# Nanobody replacements against a PIN domain-containing protein

The target was a PIN domain-containing protein from the Patescibacteria group.

Target sequence: MRIFVDSDVVVSSFLSQLGAAHFLLSITSIQIFISSLSKKGLETVIKRLGIGSDMLTTLIKNNLEVAILSESLSEIKESFKQYVLDENDAHILAGAKAAKANFLITYNVKDFKIEKIKQDLGILALTPGNFLQYLRSIE

Starting nanobody, numbered sequentially along the chain: QLQLVESGGGLVQAGGSMRLSCAASGSISNYISGWHRQAPGKQRELVAAIYTGNTRYDDSVKGRFTISRDNTKNTVYLQMNSLKVEDTAVYYCARVVVTGAISKEYWGQGTQVTVSS

Here is the predicted structure of the unmutated complex.
């Protein structure tokens, strides 16, 4: 099982160690992806939030895989803007596709055109909590 | 374009309380919301952040300050209790969007908080 996590899930895991995001990213039986573009954005955000850069590095080394996106931001926006309300989110879908993810995990499900993503890409968008419920339902 | 307006600053005695407000021109539910401060001669530093009910505080304000949000009013609050002279700074509200390869940040103009002994 391959999941792609939006950057908001990673940030939320650093903000609370008792929440669904933190627990989800600790699961070792699934492959959890971010993209190379998301990694760059996260490095900036954690610095602004006063979170140590070693926390992100450790999380990536131990719990995440990085899907490399080699296209320019403008190419990504042009190819994936149809799946999002704001073209600045387009890179999330590019990352999920590059990771061959079965699921996209985000707190901002409403910012994505879920039916079109499912139809065109075969990816299911869920919140961290709803994904954890799904995992419990299949055991 | 998201616009942020801080209010509630001013002069307060040490040991006193103050509540800052940050009203946004649009929805705040999709942003990481925060308060930062900058004292004279210092760099701007995080005070508190909130997203999806999760909070983070600088160690110097833990137990004294509380961040909260009201999505129906598109407003984020900072309740500051047991104020100290070292809390004197310009306080800025911020919204952080983690959407592109480069995070977008929106900042208010700042509000002065002065704590007198």

Every structure and binding effect described here was predicted by computation rather than measured.

## p.Tyr51Thr, p.Gly100Gln and p.Ser103Lys

The candidate combining p.Tyr51Thr, p.Gly100Gln and p.Ser103Lys scored far below the starting design, which remained the template (the best design so far). In CDR2, Tyr51 had hydrogen-bonded to target Asp8 and Asn108, which a short threonine might not reach. Gly100 and Ser103 in CDR3 had only grazed the target. No reliable pose emerged to show the new contacts.

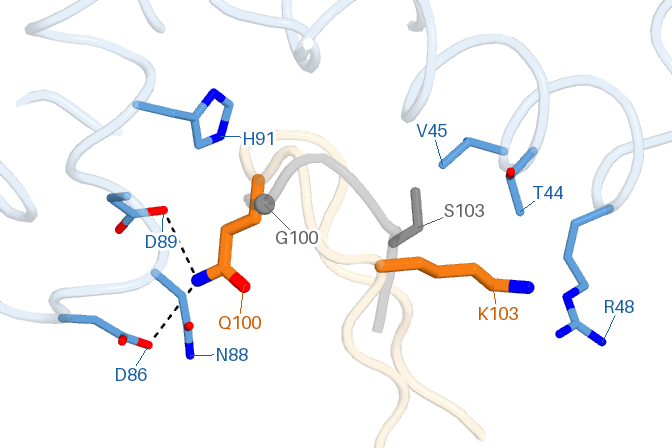
The p.Gly100Gln and p.Ser103Lys sites, with old side chains in gray, new ones in orange and target residues, including Val45, Asn88 and His91, in blue. The close-ups each come from a single predicted structure, whose polar contacts are dashed; the text goes by what most predictions agree on, which may be fewer bonds.

## p.Asn54Thr, p.Arg56Ser and p.Ser103Ile

With p.Asn54Thr, p.Arg56Ser and p.Ser103Ile, the nanobody scored below the template. In CDR2, Asn54 had rested against target Leu15 and Ser16, while Arg56 had lain against target Leu15 and Ile51 and hydrogen-bonded to the Gly50 backbone. Serine probably lacked the reach for either of arginine's roles, although the new pose was uncertain.

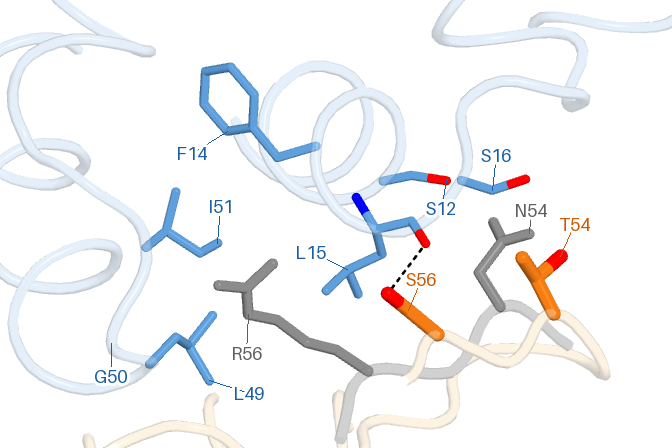
Replacements p.Arg56Ser and p.Asn54Thr beside target Leu15, Ser16, Gly50 and Ile51.

## p.Asn54Arg and p.Arg56Leu

Pairing p.Asn54Arg with p.Arg56Leu put the score far below the template's. Leucine could not supply Arg56's hydrogen bond to target Gly50, and arginine at binder position 54 may have crowded target Leu15 and Ser16. The complex was not modelled confidently enough to check.

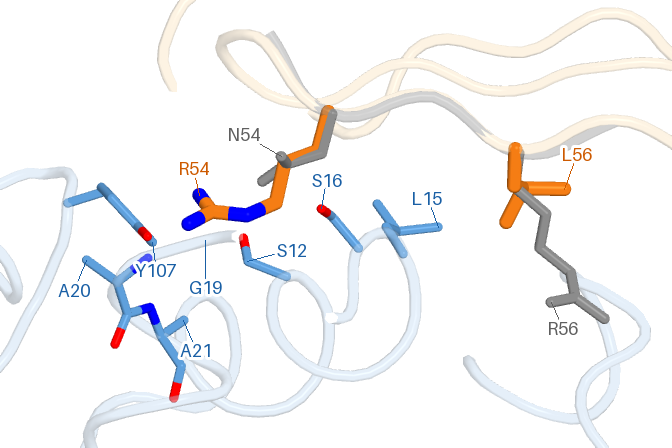
The p.Asn54Arg and p.Arg56Leu candidate laid onto the template's pose, near target Leu15, Ser16 and Tyr107.

## p.Arg56Ile, p.Val98Met and p.Thr99Ser

The set p.Arg56Ile, p.Val98Met and p.Thr99Ser scored below the template. Besides removing Arg56, it exchanged branched CDR3 side chains for more flexible ones: Val98 had touched target Ser7, and Thr99 target Asp89. Without a dependable pose, the cause stayed open.

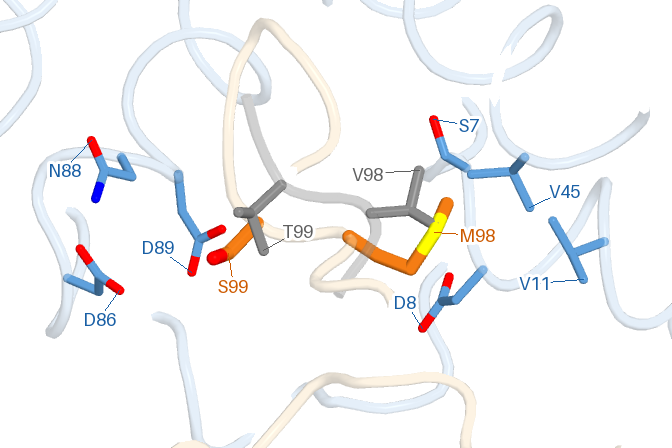
Replacements p.Val98Met and p.Thr99Ser among target Ser7, Asp8, Val45 and Asp89.

## p.Ala49Met, p.Tyr51Thr and p.Gly100Tyr

A candidate carrying p.Ala49Met, p.Tyr51Thr and p.Gly100Tyr scored far below the template. It could not be placed reliably on the target. Losing Tyr51's hydrogen bonds was again a plausible cause, but so was added bulk at binder position 100 or at Ala49, which had just brushed target Leu49.

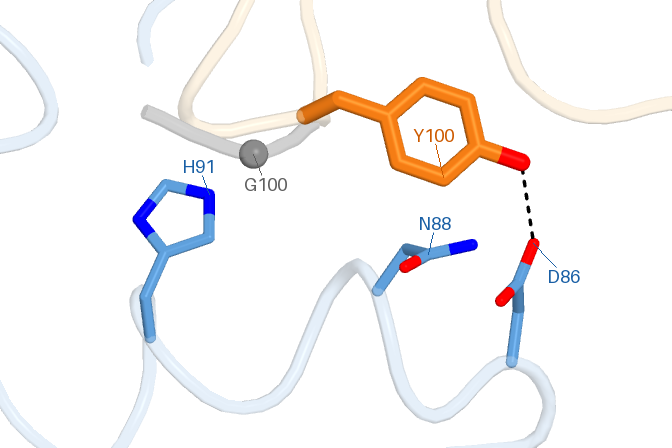
The p.Gly100Tyr site with target Asp86, Asn88 and His91.

## p.Tyr51Lys, p.Gly100Leu and p.Ala101Phe

Together, p.Tyr51Lys, p.Gly100Leu and p.Ala101Phe scored far below the template. Lysine might in principle have paired with target Asp8, but no convincing pose resulted. The candidate both lost Tyr51's ring and enlarged CDR3, where the small Ala101 had fitted against target Leu37.

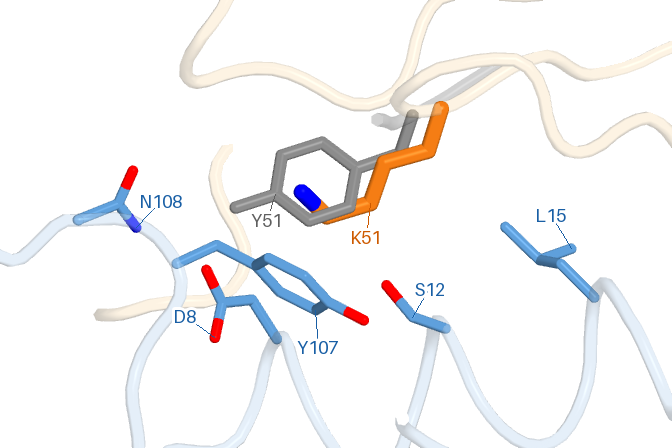
Replacement p.Tyr51Lys near target Asp8, Tyr107 and Asn108.

## p.Asn54Trp and p.Ser103Thr

After p.Asn54Trp and p.Ser103Thr, the score fell below the template's. Trp54 gave up asparagine's contacts with target Leu15 and Ser16 and found no lasting partner, while binder Arg56 lost target Ile51. These CDR2 losses apparently outweighed Thr103's new contact with target Thr44.

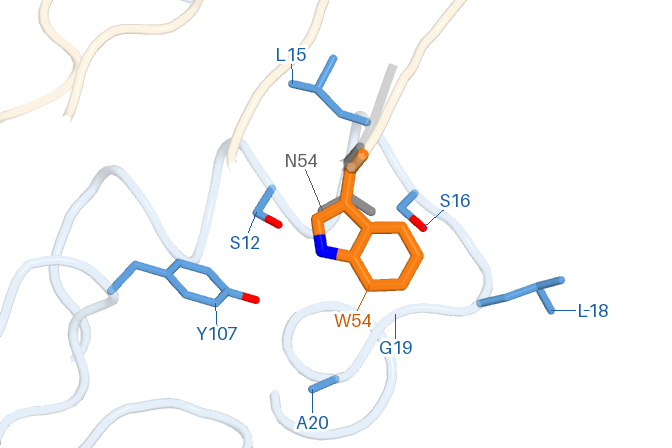
The p.Asn54Trp site beside target Leu15, Ser16 and Tyr107.

## p.Tyr51Trp and p.Val98Ser

The candidate with p.Tyr51Trp and p.Val98Ser scored far below the template. Tryptophan kept an aromatic ring but lacked tyrosine's hydroxyl, and serine removed nonpolar surface beside target Ser7. Either could have mattered, and the pose was unresolved.

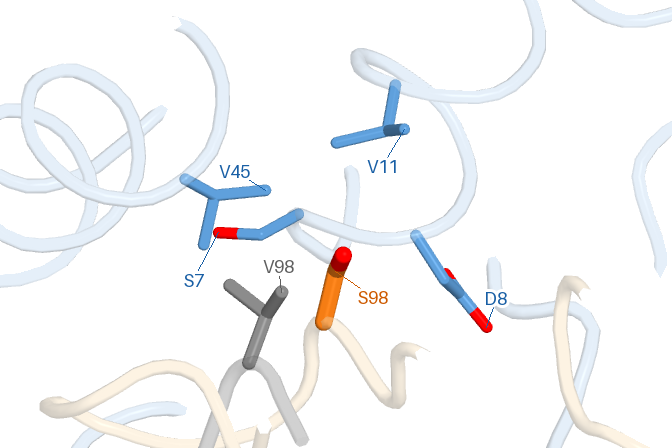
Replacement p.Val98Ser with target Ser7, Asp8, Val11 and Val45.

## p.Ala49Asn and p.Gly100Tyr

Combining p.Ala49Asn and p.Gly100Tyr gave a candidate that scored above the template and took its place. Asn49 settled against target Leu49 and hydrogen-bonded to its backbone. Tyr100 lay across target Asp86, Asn88 and Asp89, hydrogen-bonding to Asp86. Both positions had previously made only glancing contact, so either could have contributed.

Elsewhere, binder Asn30 gained a hydrogen bond to target Asp8, while Arg56 let go of target Gly50 and Ile51. The result suggested that the earlier Tyr100 candidate had suffered from its accompanying replacements.

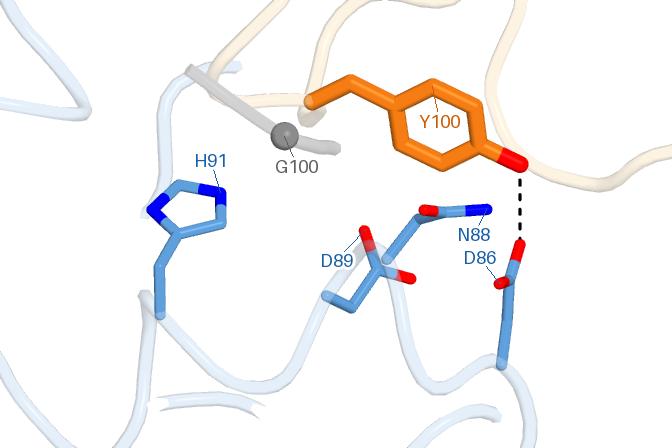
The p.Gly100Tyr site among target Asp86, Asn88, Asp89 and His91.

## p.Tyr100Leu and p.Glu105Tyr

Replacements p.Tyr100Leu and p.Glu105Tyr scored far below the new template. Leucine could not keep the hydrogen bond to target Asp86, and neutral tyrosine could not keep Glu105's salt bridge to target Arg48. The lost charge pair was a reasonable suspect, though no trustworthy pose was obtained.

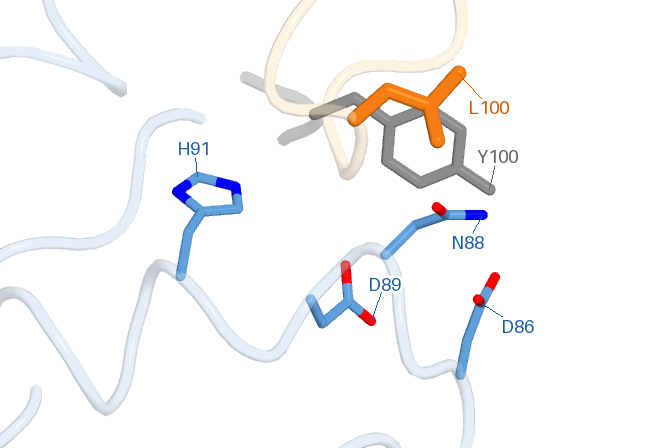
Replacement p.Tyr100Leu beside target Asp86, Asn88, Asp89 and His91.

## p.Ala101Tyr and p.Ser103Asn

Introducing p.Ala101Tyr and p.Ser103Asn left the score far below the template's. Tyr101 reached target Leu73 but lost the hydrogen bond from alanine's backbone to target His91. Asn103, like serine, touched target Thr44. Farther away, binder Asn49 lost target Leu49 and binder Arg56 lost target Leu15, suggesting that extra bulk in CDR3 disturbed the seating of CDR2.

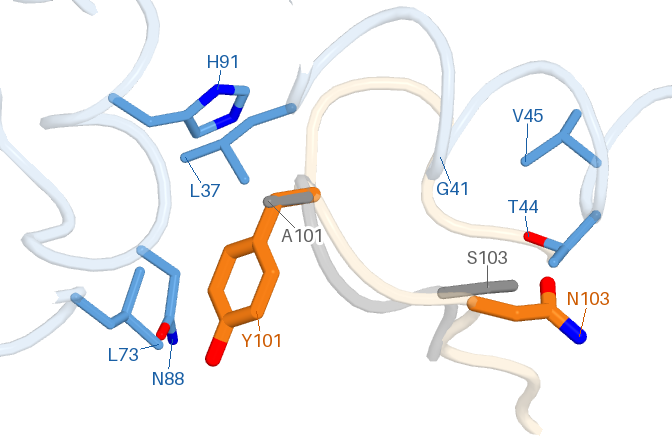
The p.Ala101Tyr and p.Ser103Asn sites with target Leu37, Thr44, Leu73 and His91.

## p.Ile32Val, p.Tyr100Pro and p.Ile102Pro

The candidate bearing p.Ile32Val, p.Tyr100Pro and p.Ile102Pro scored above the template, and all three replacements were carried forward. In CDR1, Val32 kept the contact with target Leu49. Pro100 retained target Asn88 but gave up Asp86 and Asp89, and Pro102 lost isoleucine's contact with target Leu73.

These local contacts did not explain the gain. The prolines may have stiffened CDR3 in a suitable shape. Binder Tyr51 also gained a hydrogen bond to target Asp8 and contacts with target Ser12 and Tyr107.

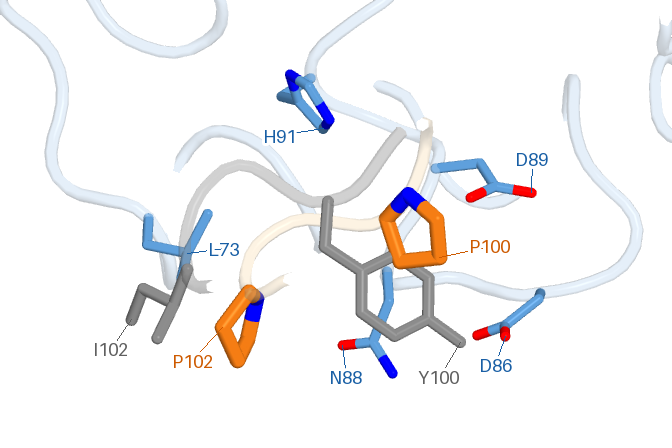
Replacements p.Tyr100Pro and p.Ile102Pro near target Leu73, Asp86 and Asn88.

## p.Ile50Val and p.Val98Ser

With p.Ile50Val and p.Val98Ser, the candidate scored far below the template. Binder position 50 only skimmed target Leu15 before and after. Val98, however, had nestled among target Ser7, Asp8, Val11 and Val45, and serine kept only Asp8. Underfilling this partly hydrophobic site was the likelier cause, consistent with the earlier Ser98 candidate, although neither isolated it.

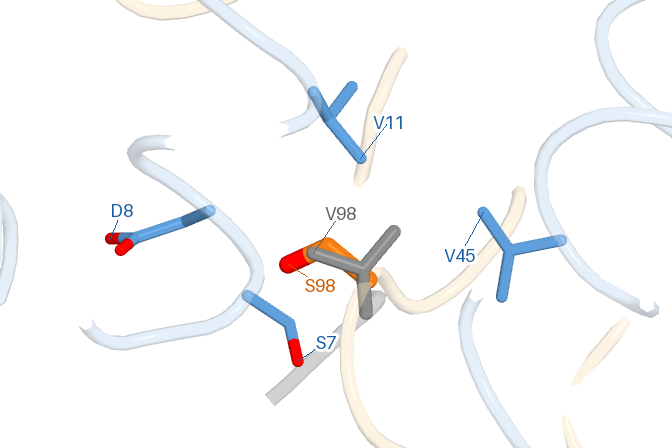
The p.Val98Ser site among target Ser7, Asp8, Val11 and Val45.

## p.Asn49Ala and p.Thr99Gly

The candidate with p.Asn49Ala and p.Thr99Gly scored above the template and succeeded it. The restored Ala49 touched target Leu49 without asparagine's hydrogen bond. Gly99 shed threonine's contacts with target Asp6, Asp89 and Ile92 but kept its backbone hydrogen bond to target His91.

The pose shifted, bringing binder Tyr51 against target Val11 and Leu15, without its hydrogen bond to Asp8, and letting Arg56 bond to the target's Leu49 backbone. This reseating may have outweighed the lost polar contacts.

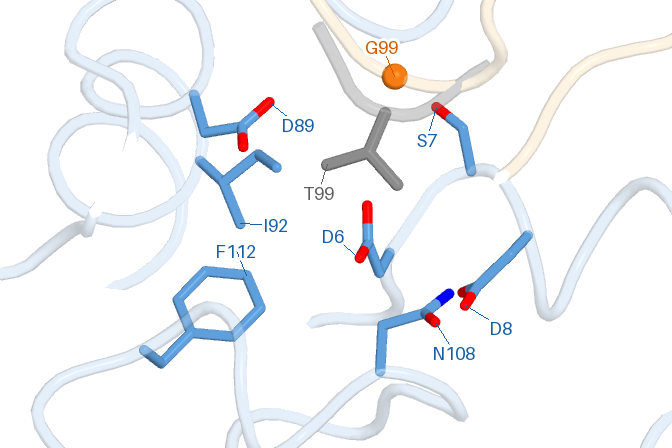
Replacement p.Thr99Gly with target Asp6, Asp89 and Ile92.

## p.Arg56Lys and p.Gly99Arg

The pair p.Arg56Lys and p.Gly99Arg scored below the template. Arg99 formed salt bridges with target Asp6, Asp89 and Asp111, but Lys56 lacked arginine's hydrogen bonds to the target backbone at Leu49 and Gly50, and binder Val98 lost target Val45. Those losses, or the cost of stripping water from charged groups, may have outweighed the new pairing.

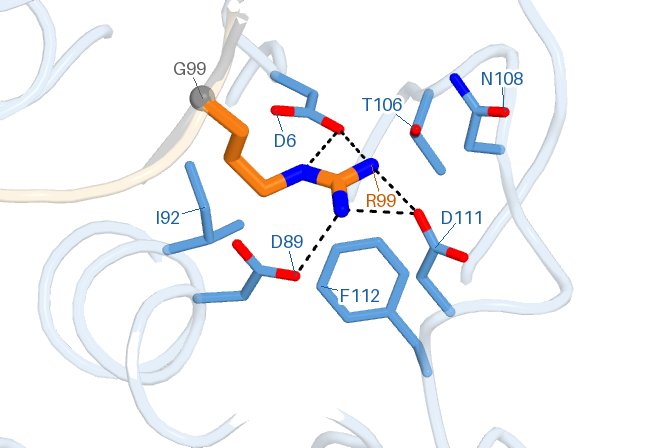
The p.Gly99Arg site among target Asp6, Asp89, Asp111 and Phe112.

## The design with p.Ile32Val, p.Thr99Gly, p.Gly100Pro and p.Ile102Pro

The best design overall carried these four net replacements and scored far above the start, with a confidently predicted interface.

Its sequence: QLQLVESGGGLVQAGGSMRLSCAASGSISNYVSGWHRQAPGKQRELVAAIYTGNTRYDDSVKGRFTISRDNTKNTVYLQMNSLKVEDTAVYYCARVVVGPAPSKEYWGQGTQVTVSS

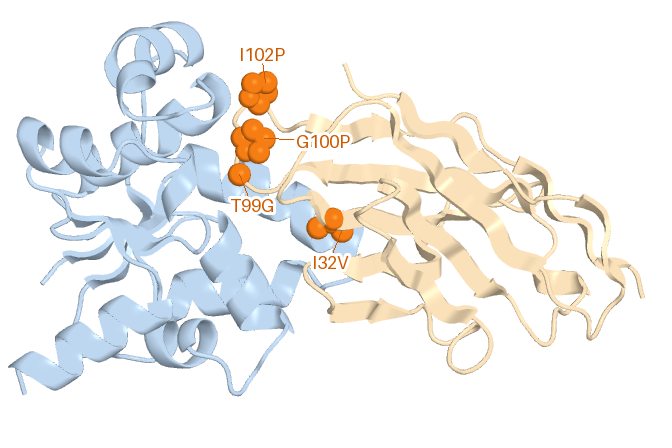
The whole complex, with the target in pale blue, the binder in pale orange and side chains that differ from the start as orange spheres.

The predictions favored nonpolar contact around target Val11, Leu15, Val45 and Leu49, supplied by binder Val32, Ala49, Tyr51, Val96 and Val98. They also favored keeping Asn54 beside target Leu15, Arg56 for hydrogen bonds to the target backbone at Leu49 and Gly50, and acidic Glu105 opposite target Arg48. At binder positions 99 to 102, they preferred compact glycine, proline and alanine residues, with backbone hydrogen bonds to target His91 and Asn88.

Candidates scored lower when they replaced binder Tyr51, Asn54, Arg56, Val98, Ser103 or Glu105, or put an aromatic ring at position 101, although these replacements always came with others. Overall, the predictions favored keeping CDR2 and CDR3 seated together over adding bulk or salt bridges at the expense of existing contacts.